Nanobody mutations against a helix-turn-helix DNA binding protein

Target, a helix-turn-helix DNA binding protein: MSESISERVAANVRAEAARAKLSQKHIAVALGLSQSSANRRWLGVTPINVDELYALADSFGVPVTTLLPDDTRARVKSA

Starting nanobody: QVQLVESGGGLVQPGGSLRLSCAASGFPFEYFSMTWVRQAPGKGPEWIATIYAPGTTKYADSTKGRFTISRDNAKNTLYLQMTSLKPEDTALYYCARNFYAGGGRLYYDYRGPGTQVTVSS

In silico complex, binder last:
Amino acid sequence: MSESISERVAANVRAEAARAKLSQKHIAVALGLSQSSANRRWLGVTPINVDELYALADSFGVPVTTLLPDDTRARVKSA
Amino acid sequence: QVQLVESGGGLVQPGGSLRLSCAASGFPFEYFSMTWVRQAPGKGPEWIATIYAPGTTKYADSTKGRFTISRDNAKNTLYLQMTSLKPEDTALYYCARNFYAGGGRLYYDYRGPGTQVTVSS
């Protein structure tokens, strides 16, 4: 499975939106994006940048780490 | 243009209750986290409570258990129900819209002029 970090973040955003009963429209408004631009982030086609990630975390009322990839993979740092 | 206007402040005796309101306009209120902040004379601003878009809430330790933040998205209105008021709660109370800047710093990009709460015997 070669899912990028950006795709994993998008999946976490979708999961958190479902838990909070928020729609893609809420994401578009929270990020100040058009529907098509929000959809690209929602699907993971366009990476969510850091400012957008923090805005989404605030909108959901969760720590930004909730939206980051699972630490089972992210804990292994090669340096 | 974004506007936030607070009301409901006043003079109250210790142990009393007040409900503050914040009328919001010029933005899609239901999608934003909203915050109450207070500022006593000669002191810096103090965060009181935040309500997030899903309806979850967080409170400062100094007011936890006595204050309740709520929102009515149909009326674009934020509320702060205050009970068991103490003289140290005397302050100018503001509502504010949450905003995150680059690097994860929380700002309040818009806030109202405030409503005065005075708790005095």

All structures and binding effects described here are computer predictions, not laboratory measurements.

1. What does F29I/Y31F in CDR1 do to the starting nanobody? Prediction: The pair is predicted to boost binding greatly and is kept in the new parent sequence. The starting nanobody cannot be placed reliably, but F31 now rests against target H26 and V29, and its backbone hydrogen-bonds to target H26 and S59. I29 makes no lasting contact. Losing the tyrosine hydroxyl may suit this partly nonpolar patch, but the trial does not separate the mutations.

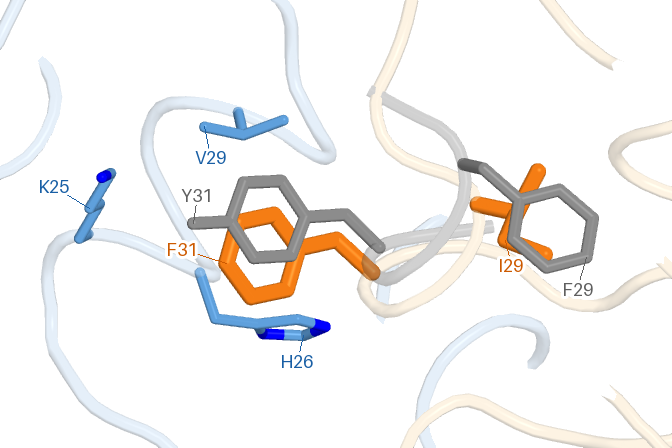
F29I/Y31F with target K25, H26 and V29, showing old side chains in gray, new ones in orange and target residues in blue. In every panel, a dashed line is a polar contact in that particular model; the text goes by what most predictions agree on, which may be fewer bonds.

2. How does F32Q in CDR1 fare? Prediction: It is expected to reduce affinity sharply, so F32 stays. The ring lies against target V29 and A30, whereas glutamine finds no stable partner. Contacts also shift around target Y54 and D58, but the likely cost is uncovering a hydrophobic patch of helix.

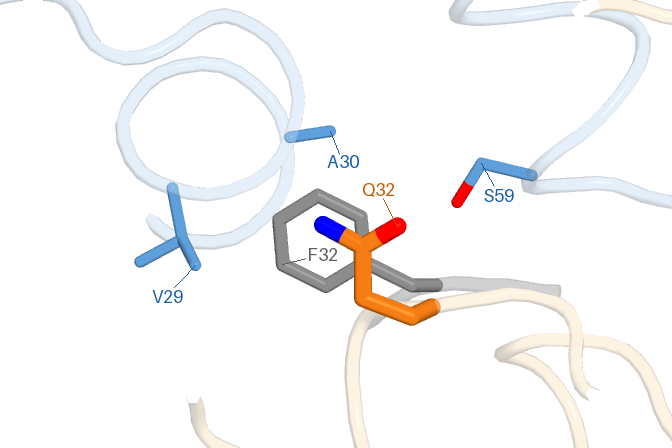
F32Q with target V29, A30 and S59.

3. What follows from S33R in CDR1? Prediction: The variant is expected to be a much weaker binder and is dropped. S33 touches and hydrogen-bonds to target D58; with arginine, no reliable binding arrangement emerges. Arginine could in principle pair with aspartate, but it is probably too bulky here.

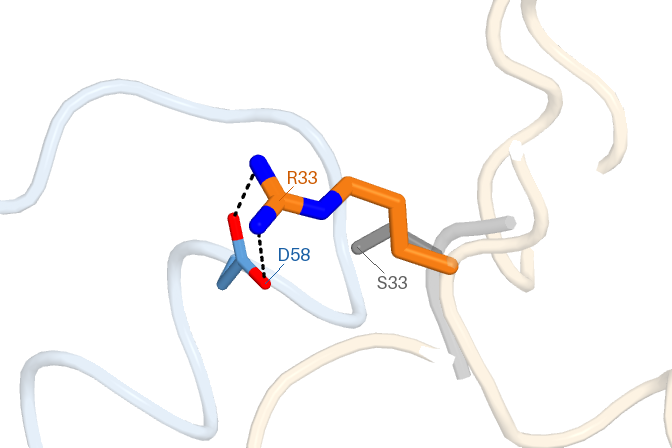
S33R beside target D58.

4. What is the effect of F99V in CDR3? Prediction: It is predicted to be harmless but brings no gain, and F99 remains. Both side chains only graze target D58, suggesting that the ring adds little to the interface.

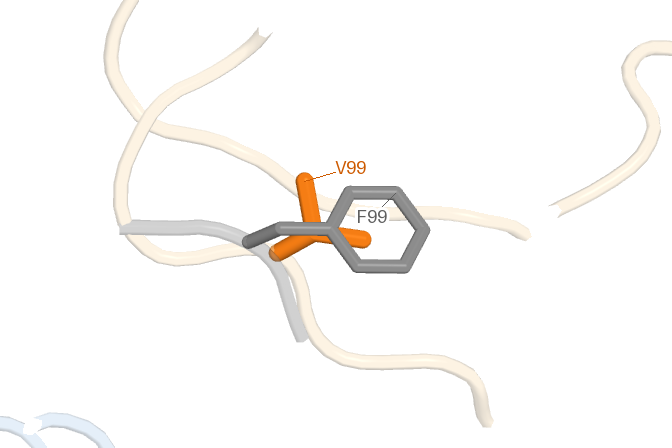
F99V, with no target residue close enough to be drawn.

5. How does T56R/F99G/G102S, spanning CDR2 and CDR3, compare with the parent sequence? Prediction: It is predicted to diminish binding greatly and is discarded. Where T56 brushes target F60, R56 hydrogen-bonds to the backbone of target G61, and Y100 gains contact with target A55. However, F32 loses target A30, S33 loses its hold on target D58, and neither G99 nor S102 engages steadily. The losses seem to outweigh the gains, though no single mutation can be blamed.

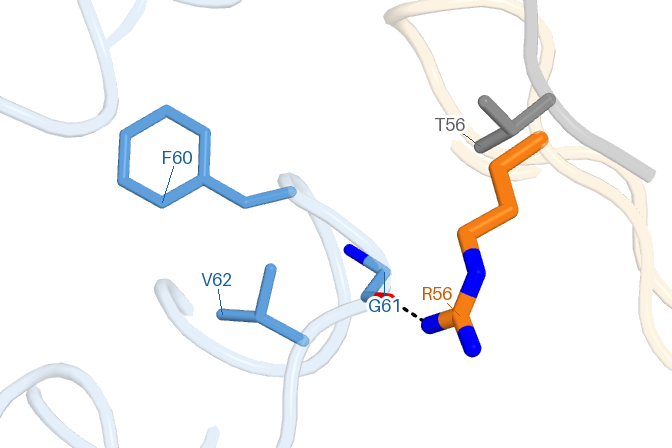
T56R with target F60, G61 and V62.

6. What happens with S33G in CDR1? Prediction: It is expected to enhance affinity and joins the parent sequence. Glycine gives up serine's hydrogen bond and only skims target D58 and S59. In exchange, binder Y52 and N98 settle against target D58, with N98 supplying a hydrogen bond. Removing a side chain apparently makes room for better partners.

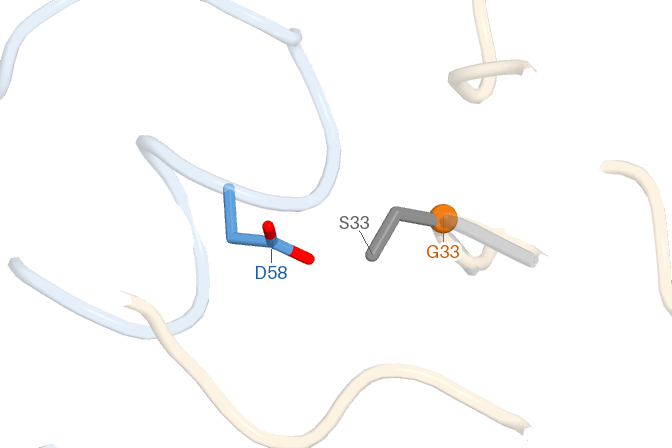
S33G beside target D58.

7. What comes of F31Y/Y100P, in CDR1 and CDR3? Prediction: Affinity is expected to stay about level, and neither mutation is kept. In the parent sequence, F31 now reaches target L22, K25, H26 and V29. Y31 touches only the last two and loses its backbone hydrogen bond to target H26. P100 preserves contact with target Y54 and adds target D58, which may compensate.

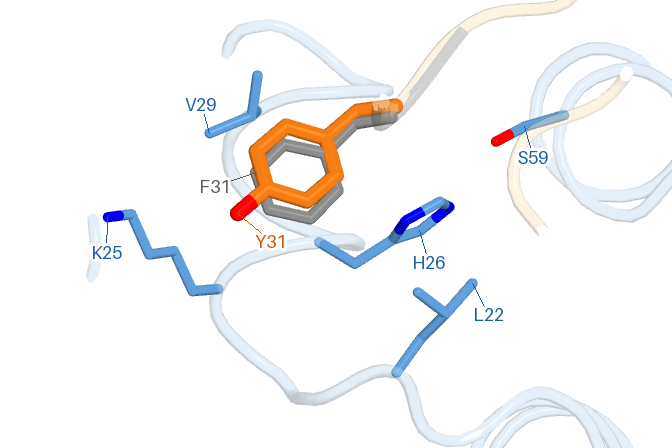
F31Y with target L22, K25, H26, V29 and S59.

8. How does the nanobody respond to T56Q/G102A/L106I, in CDR2 and CDR3? Prediction: This variant is expected to be a stronger binder and becomes the parent sequence. Q56 replaces threonine's glancing contact with a hydrogen bond to the backbone of target F60. A102 and I106, like their predecessors, merely brush target Y54 and D58, respectively. Glutamine's longer reach is a plausible explanation, but it is not tested alone.

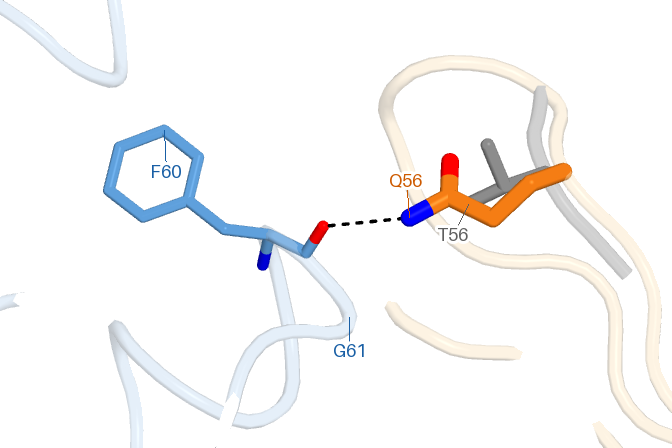
T56Q with target F60 and G61.

9. What does N98D/F99V in CDR3 do? Prediction: It is predicted to be very harmful and is rejected. In the parent sequence, N98 hydrogen-bonds to target D58 and F99 grazes target A55; the variant cannot be placed with confidence. Since F99V alone changes little in trial 4, suspicion falls on N98D, which removes a hydrogen-bond donor and sets one negative charge beside another.

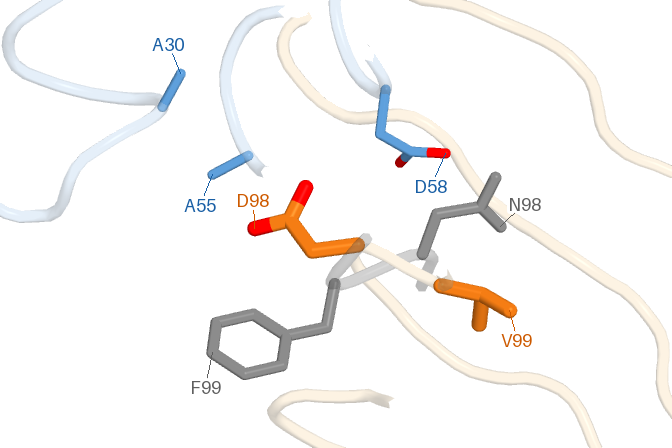
N98D/F99V with target A30, A55 and D58.

10. What results from N98S/Y100W/A101K in CDR3? Prediction: The set is expected to reduce affinity markedly and is not kept. The shorter S98 loses the hydrogen bond to target D58, and K101 loses alanine's faint contacts with target Y54 and D58. W100 retains target Y54 and adds D58, but the F31 backbone no longer bonds to target H26. The missing hydrogen bonds may explain the decline, though each mutation's share is unknown.

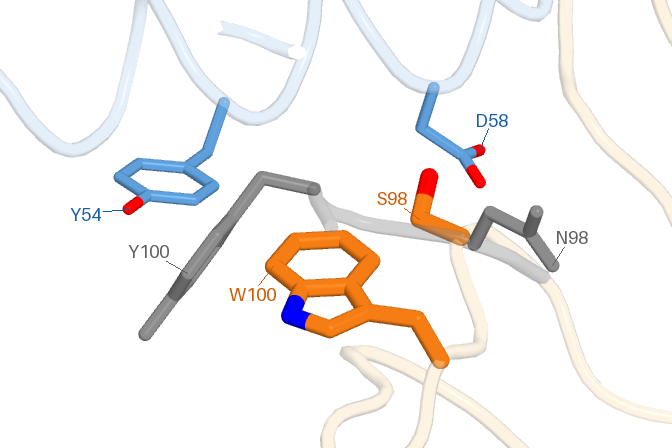
N98S/Y100W with target Y54 and D58, the old binder laid onto the new pose.

11. How does Y52K in CDR2 turn out? Prediction: It is predicted to diminish binding severely, so Y52 stays. Tyrosine lies against target D58 and G61, while the lysine variant has no dependable placement. A broad ring probably fits this surface better than a flexible charged chain, even next to an acidic residue.

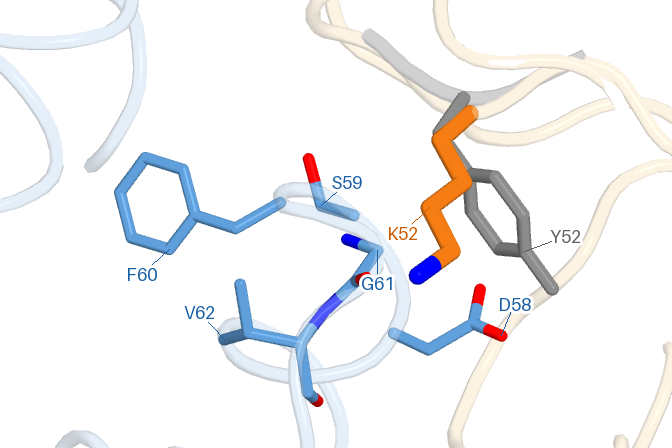
Y52K laid onto the earlier design's pose, with target D58, S59, F60, G61 and V62.

12. What is the consequence of F31S in CDR1? Prediction: The variant is expected to be a far weaker binder and is set aside. Serine keeps the contact with target V29 and the backbone hydrogen bond to target S59, but lets go of target L22, K25 and H26. Binder Q56 also loses its bond to target F60. Serine appears too small to span the patch that the ring covers.

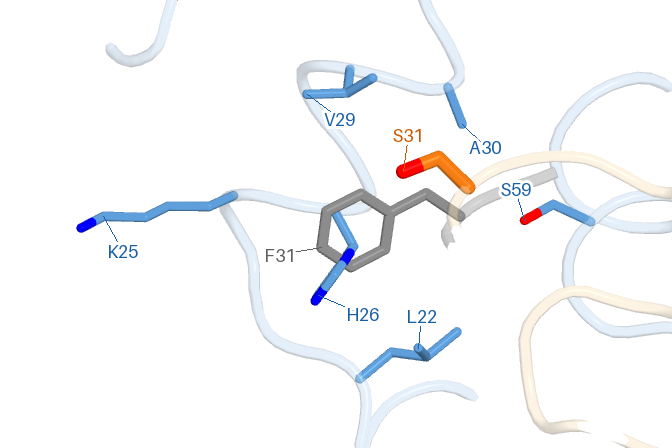
F31S with target L22, K25, H26, V29, A30 and S59.

13. What about P54M/A102M, in CDR2 and CDR3? Prediction: The pair is predicted to be highly harmful, and the parent sequence stands. P54 nestles against target A20 and F60, and A102 skims target Y54; with both methionines, no convincing complex forms. Losing proline's compact, rigid shape may be responsible, although added bulk at binder position 102 could also matter.

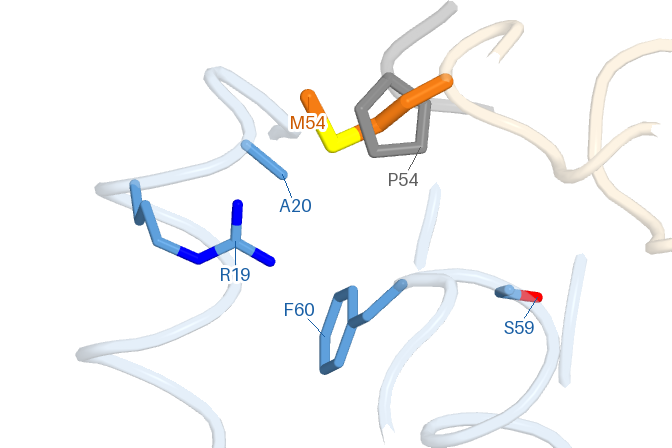
P54M with target R19, A20, S59 and F60.

14. What does F31Y in CDR1 do on its own? Prediction: It is predicted to leave binding essentially unchanged, and F31 is retained. Tyrosine loses target L22 but still covers target K25, H26 and V29 and keeps both backbone hydrogen bonds. Either ring seems to serve, so hydroxyl removal cannot be assumed to explain trial 1.

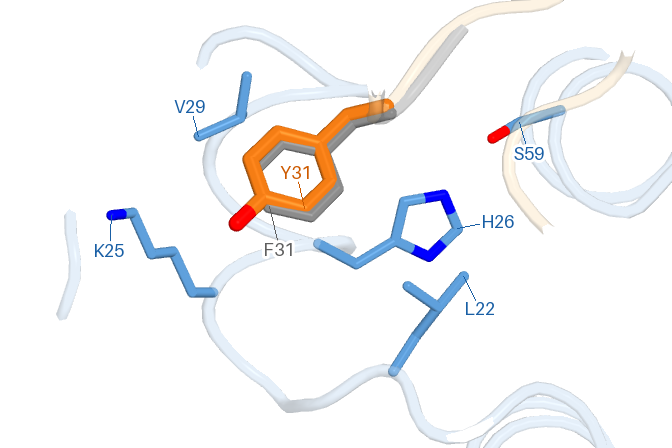
F31Y alongside target L22, K25, H26, V29 and S59.

15. How does P28V/G33V/N98D, in CDR1 and CDR3, perform? Prediction: It is expected to reduce affinity greatly and is dropped. In the parent sequence, P28 rests on target V29, G33 skims target D58 and S59, and N98 bonds to target D58. The variant has no trustworthy placement. Crowding by V33 and repulsion from D98 would fit earlier trials, but neither is isolated, and P28V may contribute.

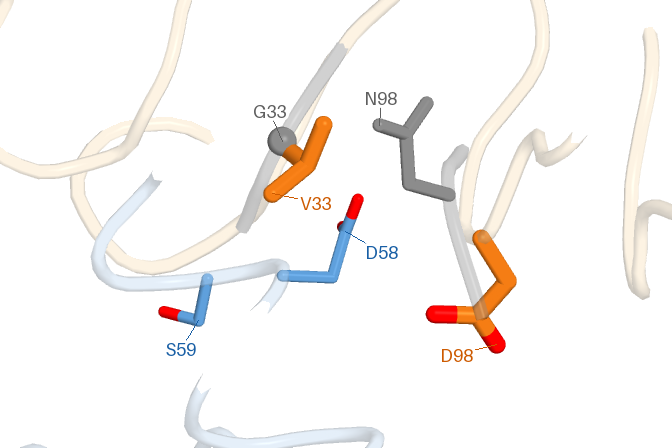
G33V/N98D laid onto the earlier design's pose, with target D58 and S59.

16. What is the effect of Q56K/A102D/Y108F, in CDR2 and CDR3? Prediction: It is predicted to diminish binding and is not adopted. K56 hydrogen-bonds to the backbone of target G61 instead of F60. D102 still only grazes target Y54, and neither ring at binder position 108 makes lasting contact. The shifted bond echoes trial 5, but these contacts do not clearly explain the loss.

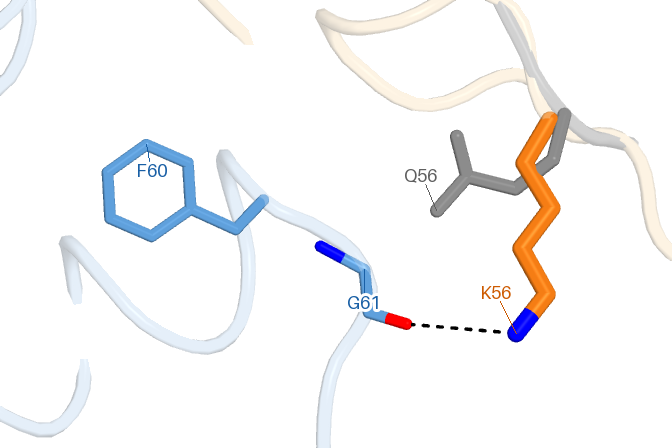
Q56K with target F60 and G61.

The best design overall comes from trial 8 and carries F29I/Y31F/S33G/T56Q/G102A/L106I. Its interface is modelled with confidence, and it is expected to be a much stronger binder than the starting nanobody.

Final nanobody: QVQLVESGGGLVQPGGSLRLSCAASGFPIEFFGMTWVRQAPGKGPEWIATIYAPGQTKYADSTKGRFTISRDNAKNTLYLQMTSLKPEDTALYYCARNFYAAGGRIYYDYRGPGTQVTVSS

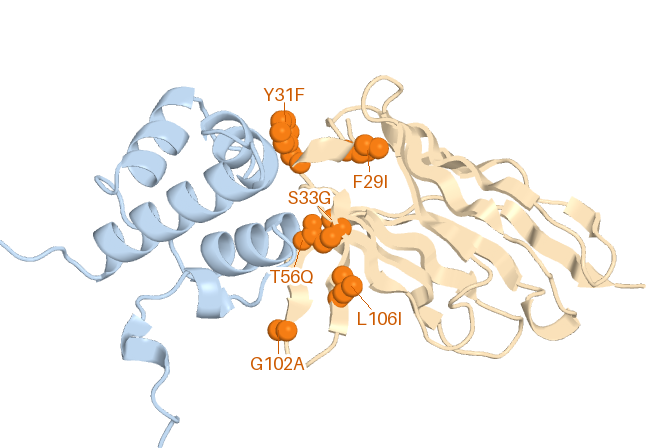
The whole final complex, with the target in pale blue, the binder in pale orange and side chains that differ from the start as orange spheres.

Against this target, the predictions favor aromatic rings in CDR1: phenylalanine or tyrosine at binder position 31, over target K25, H26 and V29, and phenylalanine at 32, over target V29 and A30, with binder P28 alongside. Around target D58, they favor glycine at binder position 33, which appears to leave room for the Y52 ring and the neutral amide of N98.

The binder's remaining contacts come from P54 against target A20 and F60, the A53 backbone bonded to that of target S59, Q56 bonded to the backbone of target F60, and Y100 against target Y54. Preferences at binder positions 28, 54, 56, 98 and 100 are less certain because they rest on combined mutations.

The predictions disfavor trading the binder's rings at 31, 32 or 52 for nonaromatic polar side chains, adding bulk at 33 and, probably, placing an acid at 98. Positive charge at 33 or 52 is also predicted to be very harmful, suggesting that target D58 is better met by close fit and a neutral hydrogen-bond donor.